# Substitutions at a nanobody interface with a thioredoxin family protein

The target is a thioredoxin family protein from Actinomycetota: MRIDLLHVADCPNLVVSRDRVVMALGRAGAAATVHEREVTTPEEAERSGMSGSPTILIDGLDPFRGAGPSLTCRLYRSGDTVEGAPPLDALIEAFTR

The starting binder is a nanobody (VHH): QVKLQESGGGLVQPGGSLRLSCASSVPISSFLRMGWYRQAPGKQRELVAGILLSGTTEYADSVKGRFTISRDDAKNTVFLQMNSLTTEDTAVYYCNAIVLRSGRFDEYWGQGTQVTVSS

Here is the predicted structure of the unmutated complex.
Amino acid sequence: MRIDLLHVADCPNLVVSRDRVVMALGRAGAAATVHEREVTTPEEAERSGMSGSPTILIDGLDPFRGAGPSLTCRLYRSGDTVEGAPPLDALIEAFTR
Amino acid sequence: QVKLQESGGGLVQPGGSLRLSCASSVPISSFLRMGWYRQAPGKQRELVAGILLSGTTEYADSVKGRFTISRDDAKNTVFLQMNSLTTEDTAVYYCNAIVLRSGRFDEYWGQGTQVTVSS
């Protein structure tokens, strides 16, 4: 499978997102190619499918159902908590199919 | 291009200790993860320990409390301190790194070092 990690310049959640992608792939036991791309314009956000930074795509599809193209910070919900990066357990589930 | 060289393996008695080293041919400070896998005869390769870009560490349940991963960026080296060894720790230990290159996560492996725990 192909994984795309999309982000804006200087995204404060990029390091934690990289960590979680690496950890989730290891725990899912999934064979994947991982690509990371900086998105800088609204037109690029539309073409790429980036719905706020960071966005994860699995084979071109957003498993978290983003709200539409955006260059703003993205929020992820996990129970009663909100954070700026995809939750680890949700990533493991998404990479497991 | 990225080369990983393990050292420190060998024969040790149960209850003993070993320290594995993995030297990288290039700087490691921006590596997404460095870590150790092991493979015992007839078994699948498993993650033993990793240290991530953020400094977060991860360990297999079977080694928690006994093994410690650390890194020294100035020496381009990752270490695995292995204490309280048992015969079940006998395996070939492989250094592994994940590196961001040209927008892709690339994976590199060392050649392995044998650890044998036997009385």

Residues are numbered sequentially along each chain, not by an antibody scheme. Every structure and binding verdict here comes from prediction, not measurement.

The site combines a target helix carrying R18, D19, V22 and M23 with a strand carrying V34, H35 and E36. Binder residues R33 (CDR1), L52 (CDR2), I98 and F105 (both CDR3) gather around target V22, while binder S54 hydrogen bonds to target D19. CDR3 also pairs with the strand, backbone to backbone, through G103 and F105.

Each step is compared with the parent sequence, meaning the best design so far.

## 1. G103H/R104S

G103H/R104S likely gives a far poorer binder than the parent sequence. Before the change, G103 makes a backbone hydrogen bond with target E36 and R104 lies against target H35; afterward, the model finds no reliable binding pose. Glycine may permit a loop shape that suits strand pairing, but either substitution could be responsible.

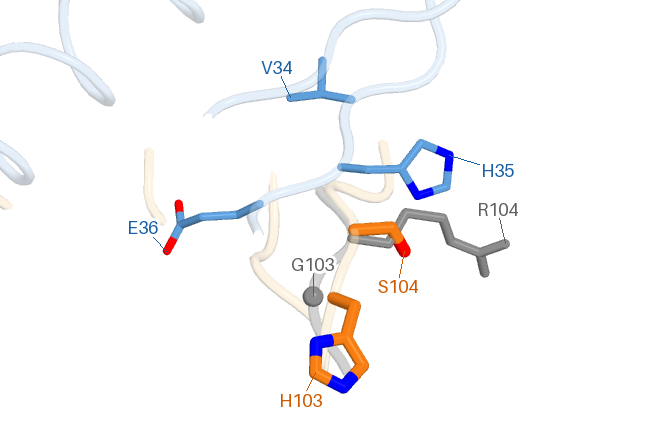
G103H/R104S beside target V34, H35 and E36, with old side chains gray, new ones orange and target residues blue. Dashes in these pictures mark polar contacts in a single prediction; a bond that most other predictions lack is treated as absent in the text.

## 2. L100S/G103S

Per the model, L100S/G103S probably impairs recognition of the target severely. Both original residues engage target E36, L100 by packing and G103 through its backbone, and the variant cannot be placed with confidence. Glycine is lost again, though trading leucine for a small polar side chain could matter as much.

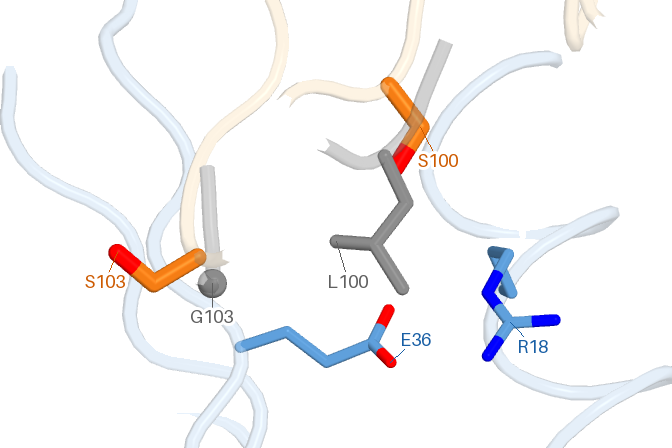
L100S/G103S with target R18 and E36.

## 3. S54N/F105I

With S54N/F105I in place, the modelled binder appears to fall far short of the parent sequence. S54 normally bonds to target D19, while F105 spans helix and strand by touching target V22 and V34. The variant's pose is uncertain. Branched isoleucine may fill that gap less well than a flat ring, but its effect is not isolated.

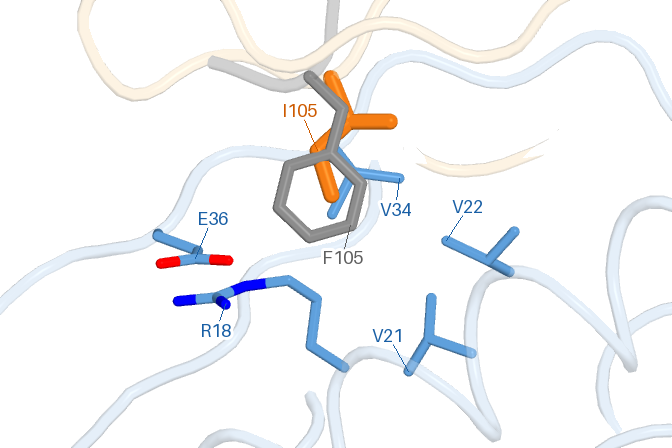
F105I among target R18, V21, V22, V34 and E36.

## 4. R33L/R104E

On this prediction, R33L/R104E would make binding much weaker. The two arginines rest against target V22 and H35 respectively, and no convincing complex emerges without them. Shape and charge change together, leaving the cause open.

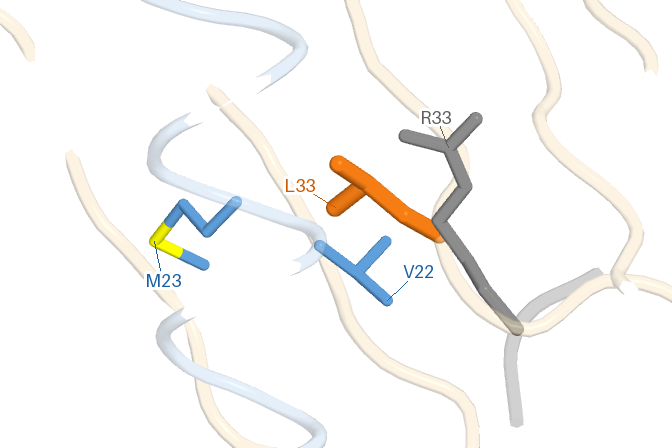
R33L next to target V22 and M23.

## 5. T56K/F105E

After T56K/F105E, the binder is predicted to bind far more loosely, with no dependable pose. T56 only grazes target D19, whereas F105 sits against target V22 and V34. Putting a carboxylate beside those valines is the more plausible problem, since burying a charge is costly.

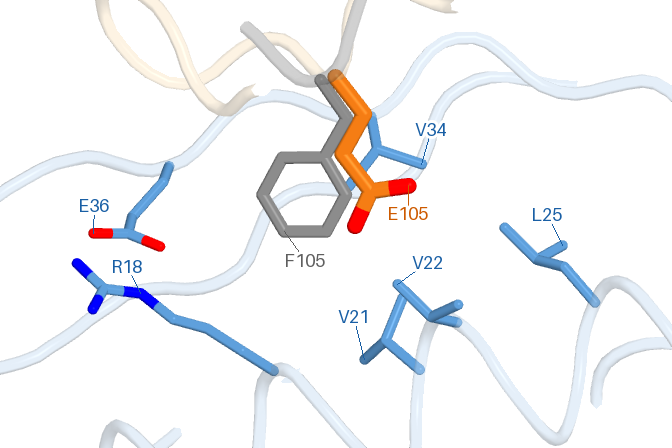
F105E laid onto the earlier design's pose, near target V21, V22, L25 and V34.

## 6. R33L/L52A

R33L/L52A is expected to give a much poorer binder than the parent sequence. R33 touches target V22, and L52 covers target D19, V22 and M23. The variant has no trustworthy placement, perhaps because shortening both side chains leaves too little against the helix.

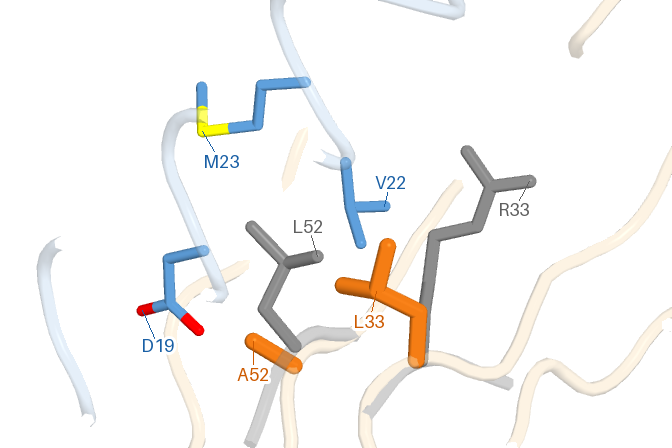
R33L/L52A laid onto the earlier design's pose, with target D19, V22 and M23.

## 7. R33L

Per the model, R33L alone probably does great harm to recognition. R33 packs against target V22, and with leucine the binder no longer docks convincingly. A hydrophobic side chain is thus not automatically a good partner for valine; reach or a flat end group may matter here.

This substitution could by itself account for steps 4 and 6. The starting design is still the parent sequence.

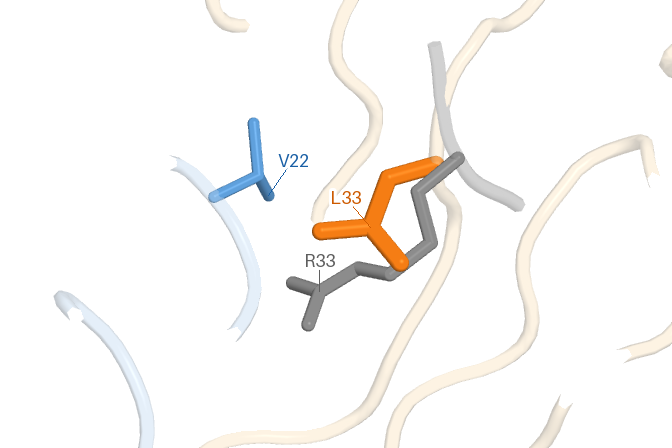
R33L beside target V22.

## 8. F105Y

With F105Y in place, the binder appears to outbind the parent sequence in the model. Tyrosine keeps the packing against target V22 and V34 and the backbone bond to V34, then adds packing and a hydrogen bond with target E36. The gain plausibly comes from preserving the ring while offering a hydroxyl to a nearby carboxylate. F105Y is carried forward.

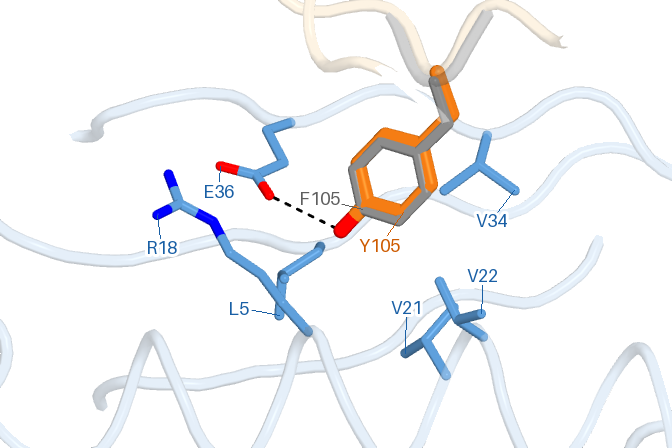
F105Y among target L5, R18, V21, V22, V34 and E36.

## 9. S54T/R104E

On this prediction, S54T/R104E would make binding about the same. S54 has both a backbone and a side-chain hydrogen bond to target D19; threonine keeps the latter and adds packing. E104 lies against target H35 as arginine does, and binder framework residue L47 picks up target G26.

Position 104 apparently does not need a positive charge. Neither substitution is kept.

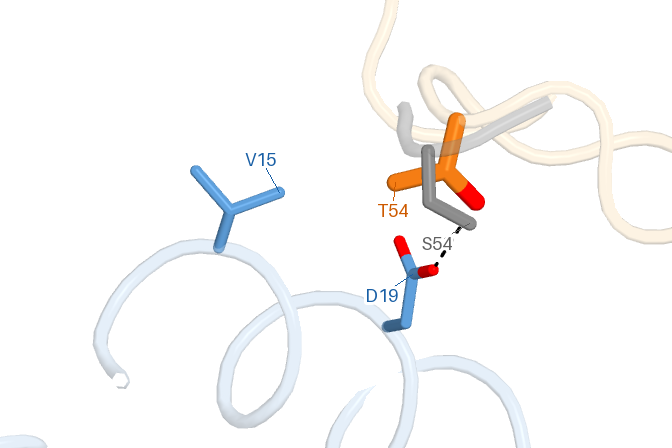
S54T with target V15 and D19.

## 10. L100R/Y105N

After L100R/Y105N, the computed binding is much looser and the pose unresolved. In the parent sequence, L100 touches target E36, and Y105 links target V22, V34 and E36. Asparagine can hydrogen bond but is probably too small to cover that surface, although the arginine may contribute to the loss.

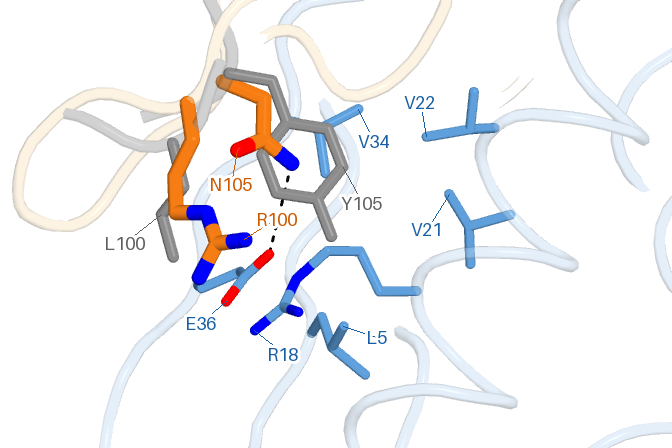
L100R/Y105N near target R18, V22, V34 and E36.

## 11. R33F/T56S

R33F/T56S is predicted to give a better binder than the parent sequence. F33 takes over the packing against target V22, S56 gives up threonine's marginal contact with target D19, and binder L47 gains target M23.

Phenylalanine offers a flat face, as arginine does and leucine does not, which may suit this part of the helix. The two substitutions are not tested separately, and both are carried forward.

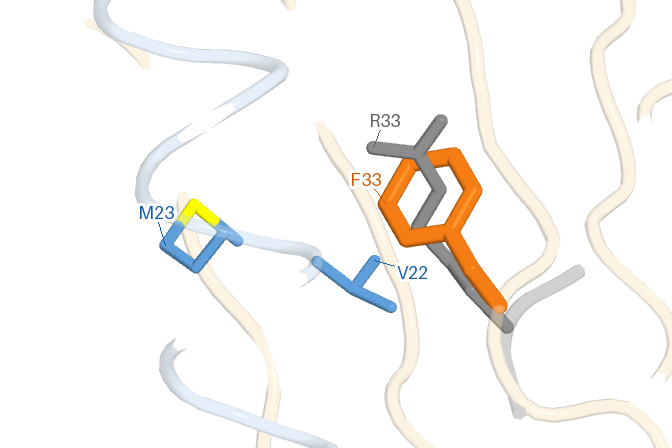
R33F next to target V22 and M23.

## 12. D106V

Per the model, D106V probably leaves recognition of the target intact. Neither side chain makes a consistent target contact at this CDR3 position. A salt bridge appears elsewhere, between binder E58 and target R27, without a clear benefit. The parent sequence keeps D106.

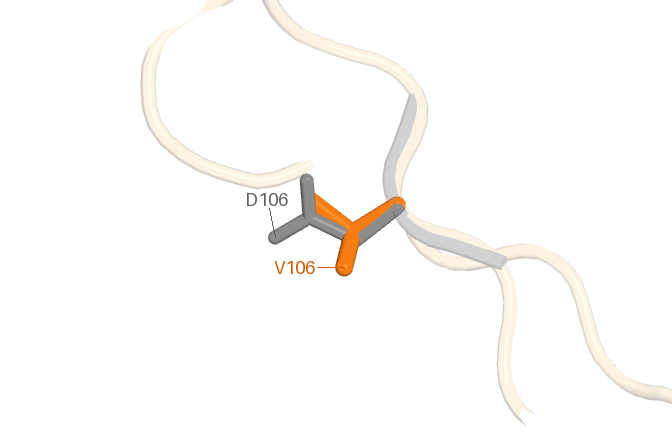
D106V, with no target residue close enough to be drawn.

## 13. S54A/Y105H

With S54A/Y105H in place, the binder is predicted to underperform the parent sequence badly, and its placement becomes unreliable. Alanine removes the hydroxyl that bonds to target D19. Histidine is smaller and more polar than tyrosine, so it may fit target V22 and V34 poorly or fail to reach E36. Either change could explain the drop.

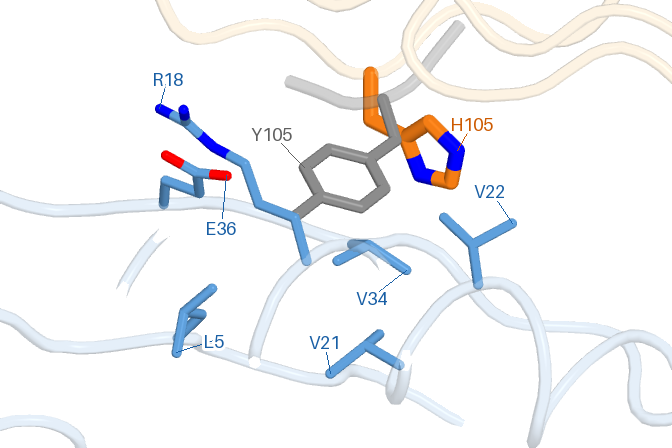
Y105H laid onto the earlier design's pose, near target V22, V34 and E36.

## 14. F33Y/L100R

On this prediction, F33Y/L100R would make binding far weaker. Y33 still touches target V22. R100 keeps leucine's contact with target E36 and adds a salt bridge to it, but also presses against the positively charged target R18. Elsewhere, binder L47 loses target M23 and binder E58 pairs with target R27.

Repulsion may outweigh the new salt bridges, though the added hydroxyl on Y33 could also be at fault.

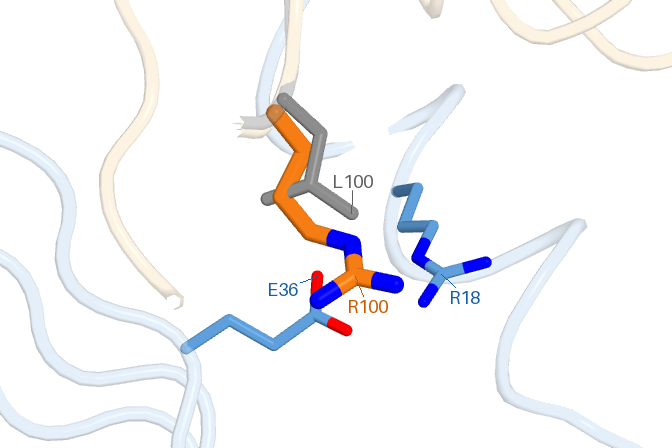
L100R with target R18 and E36.

## 15. S54N/L100G

After S54N/L100G, the binder is expected to bind much more loosely. N54 only brushes target D19, losing serine's hydrogen bonds, and G100 gives up the packing against target E36. Binder L53 also loses its backbone bond to target D19, while L52 and L47 come away from target V22 and M23 respectively.

New contacts from binder L32, F33 and E58 to target R18, M23 and R27 apparently cannot compensate for disturbing both helix and strand contacts.

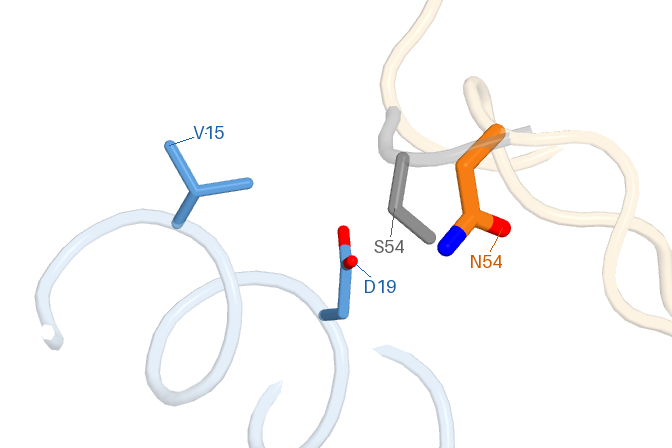
S54N beside target V15 and D19.

## 16. L52V/R104W

In the model, L52V/R104W likely gives a better binder than the parent sequence. V52 keeps target D19 and M23 but releases V22. W104 retains target H35 and extends to target R2 and T33, so its broad ring plausibly helps by covering more of the sheet.

Around them, binder L32 gains target V22, F33 gains target M23, and E58 forms a salt bridge with target R27. Binder L47 leaves target M23, and the backbone bonds from L53 and S54 to target D19 disappear. With so much rearranged, the credit belongs to the pair, and both are carried forward.

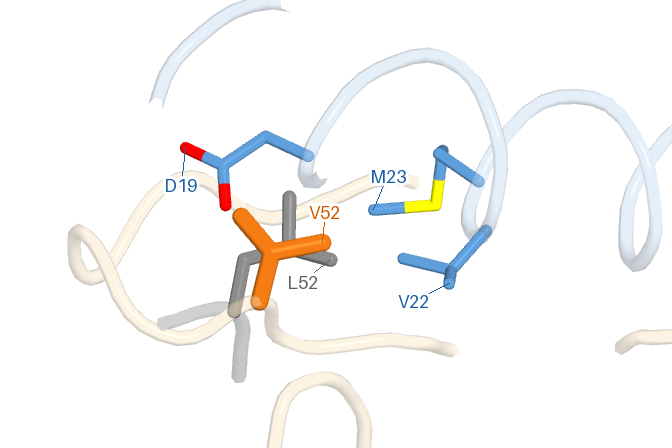
L52V with target D19, V22 and M23.

## 17. S54F/S102L

Per the model, S54F/S102L probably impairs recognition sharply, leaving no credible pose. The phenylalanine side chain cannot replace serine's hydrogen bond to target D19. That seems the likelier cause, since S102 only skims target H35, but leucine could also disturb the CDR3 loop.

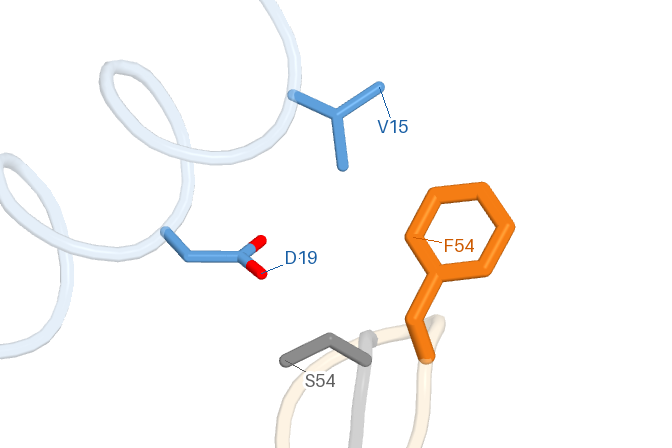
S54F near target V15 and D19.

## 18. S54H

With S54H in place, the modelled binder appears to match the parent sequence. Histidine preserves the hydrogen bond to target D19 and adds packing against target V15 and D19. This suggests that a larger side chain is acceptable if the bond survives. Without a clear gain, S54 stays.

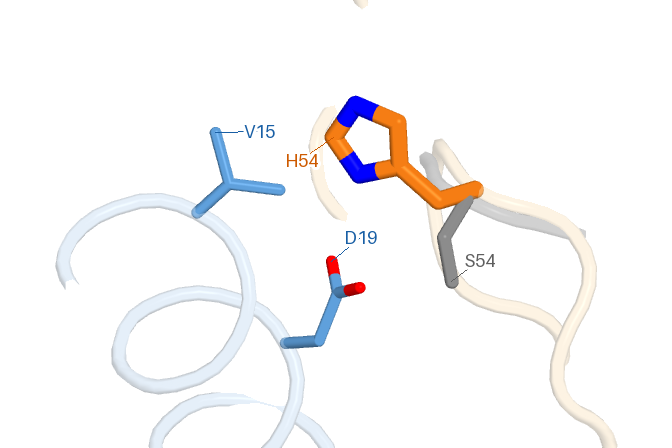
S54H next to target V15 and D19.

## What this target wants from a binder

The best design carries R33F/L52V/T56S/R104W/F105Y and is predicted to bind far better than the start, with a confidently modelled interface: QVKLQESGGGLVQPGGSLRLSCASSVPISSFLFMGWYRQAPGKQRELVAGIVLSGSTEYADSVKGRFTISRDDAKNTVFLQMNSLTTEDTAVYYCNAIVLRSGWYDEYWGQGTQVTVSS

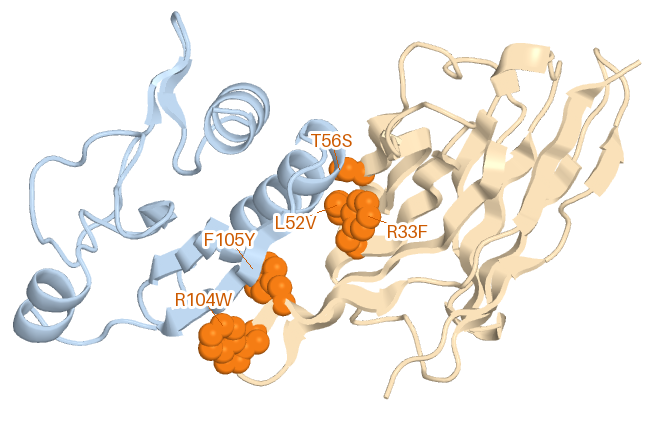
The whole final complex, with the target pale blue, the binder pale orange and side chains that differ from the start as orange spheres.

The predictions favor a binder that holds the helix and the strand together. On the helix, target V22 and M23 take nonpolar cover from binder L32, F33, V52 and I98, with phenylalanine the preferred residue at binder position 33. Position 54 favors a side chain that keeps the hydrogen bond to target D19, as serine, threonine and histidine do. Binder L47 and E58 add contacts around target R27, although the E58 salt bridge also appears in much poorer variants.

Along the strand, the favored arrangement keeps the backbone bonds from binder G103 and Y105, with L100 against target E36 and a broad aromatic side chain at 104. Tyrosine at 105 has the clearest individual support, combining packing on target V22 and V34 with a hydrogen bond to E36.

The predictions argue directly against leucine at binder position 33. With less certainty, because these substitutions come in pairs, they also disfavor replacing G103, shrinking L100 or putting a positive charge there beside target R18, losing the bond to target D19, and using smaller or charged side chains at 105.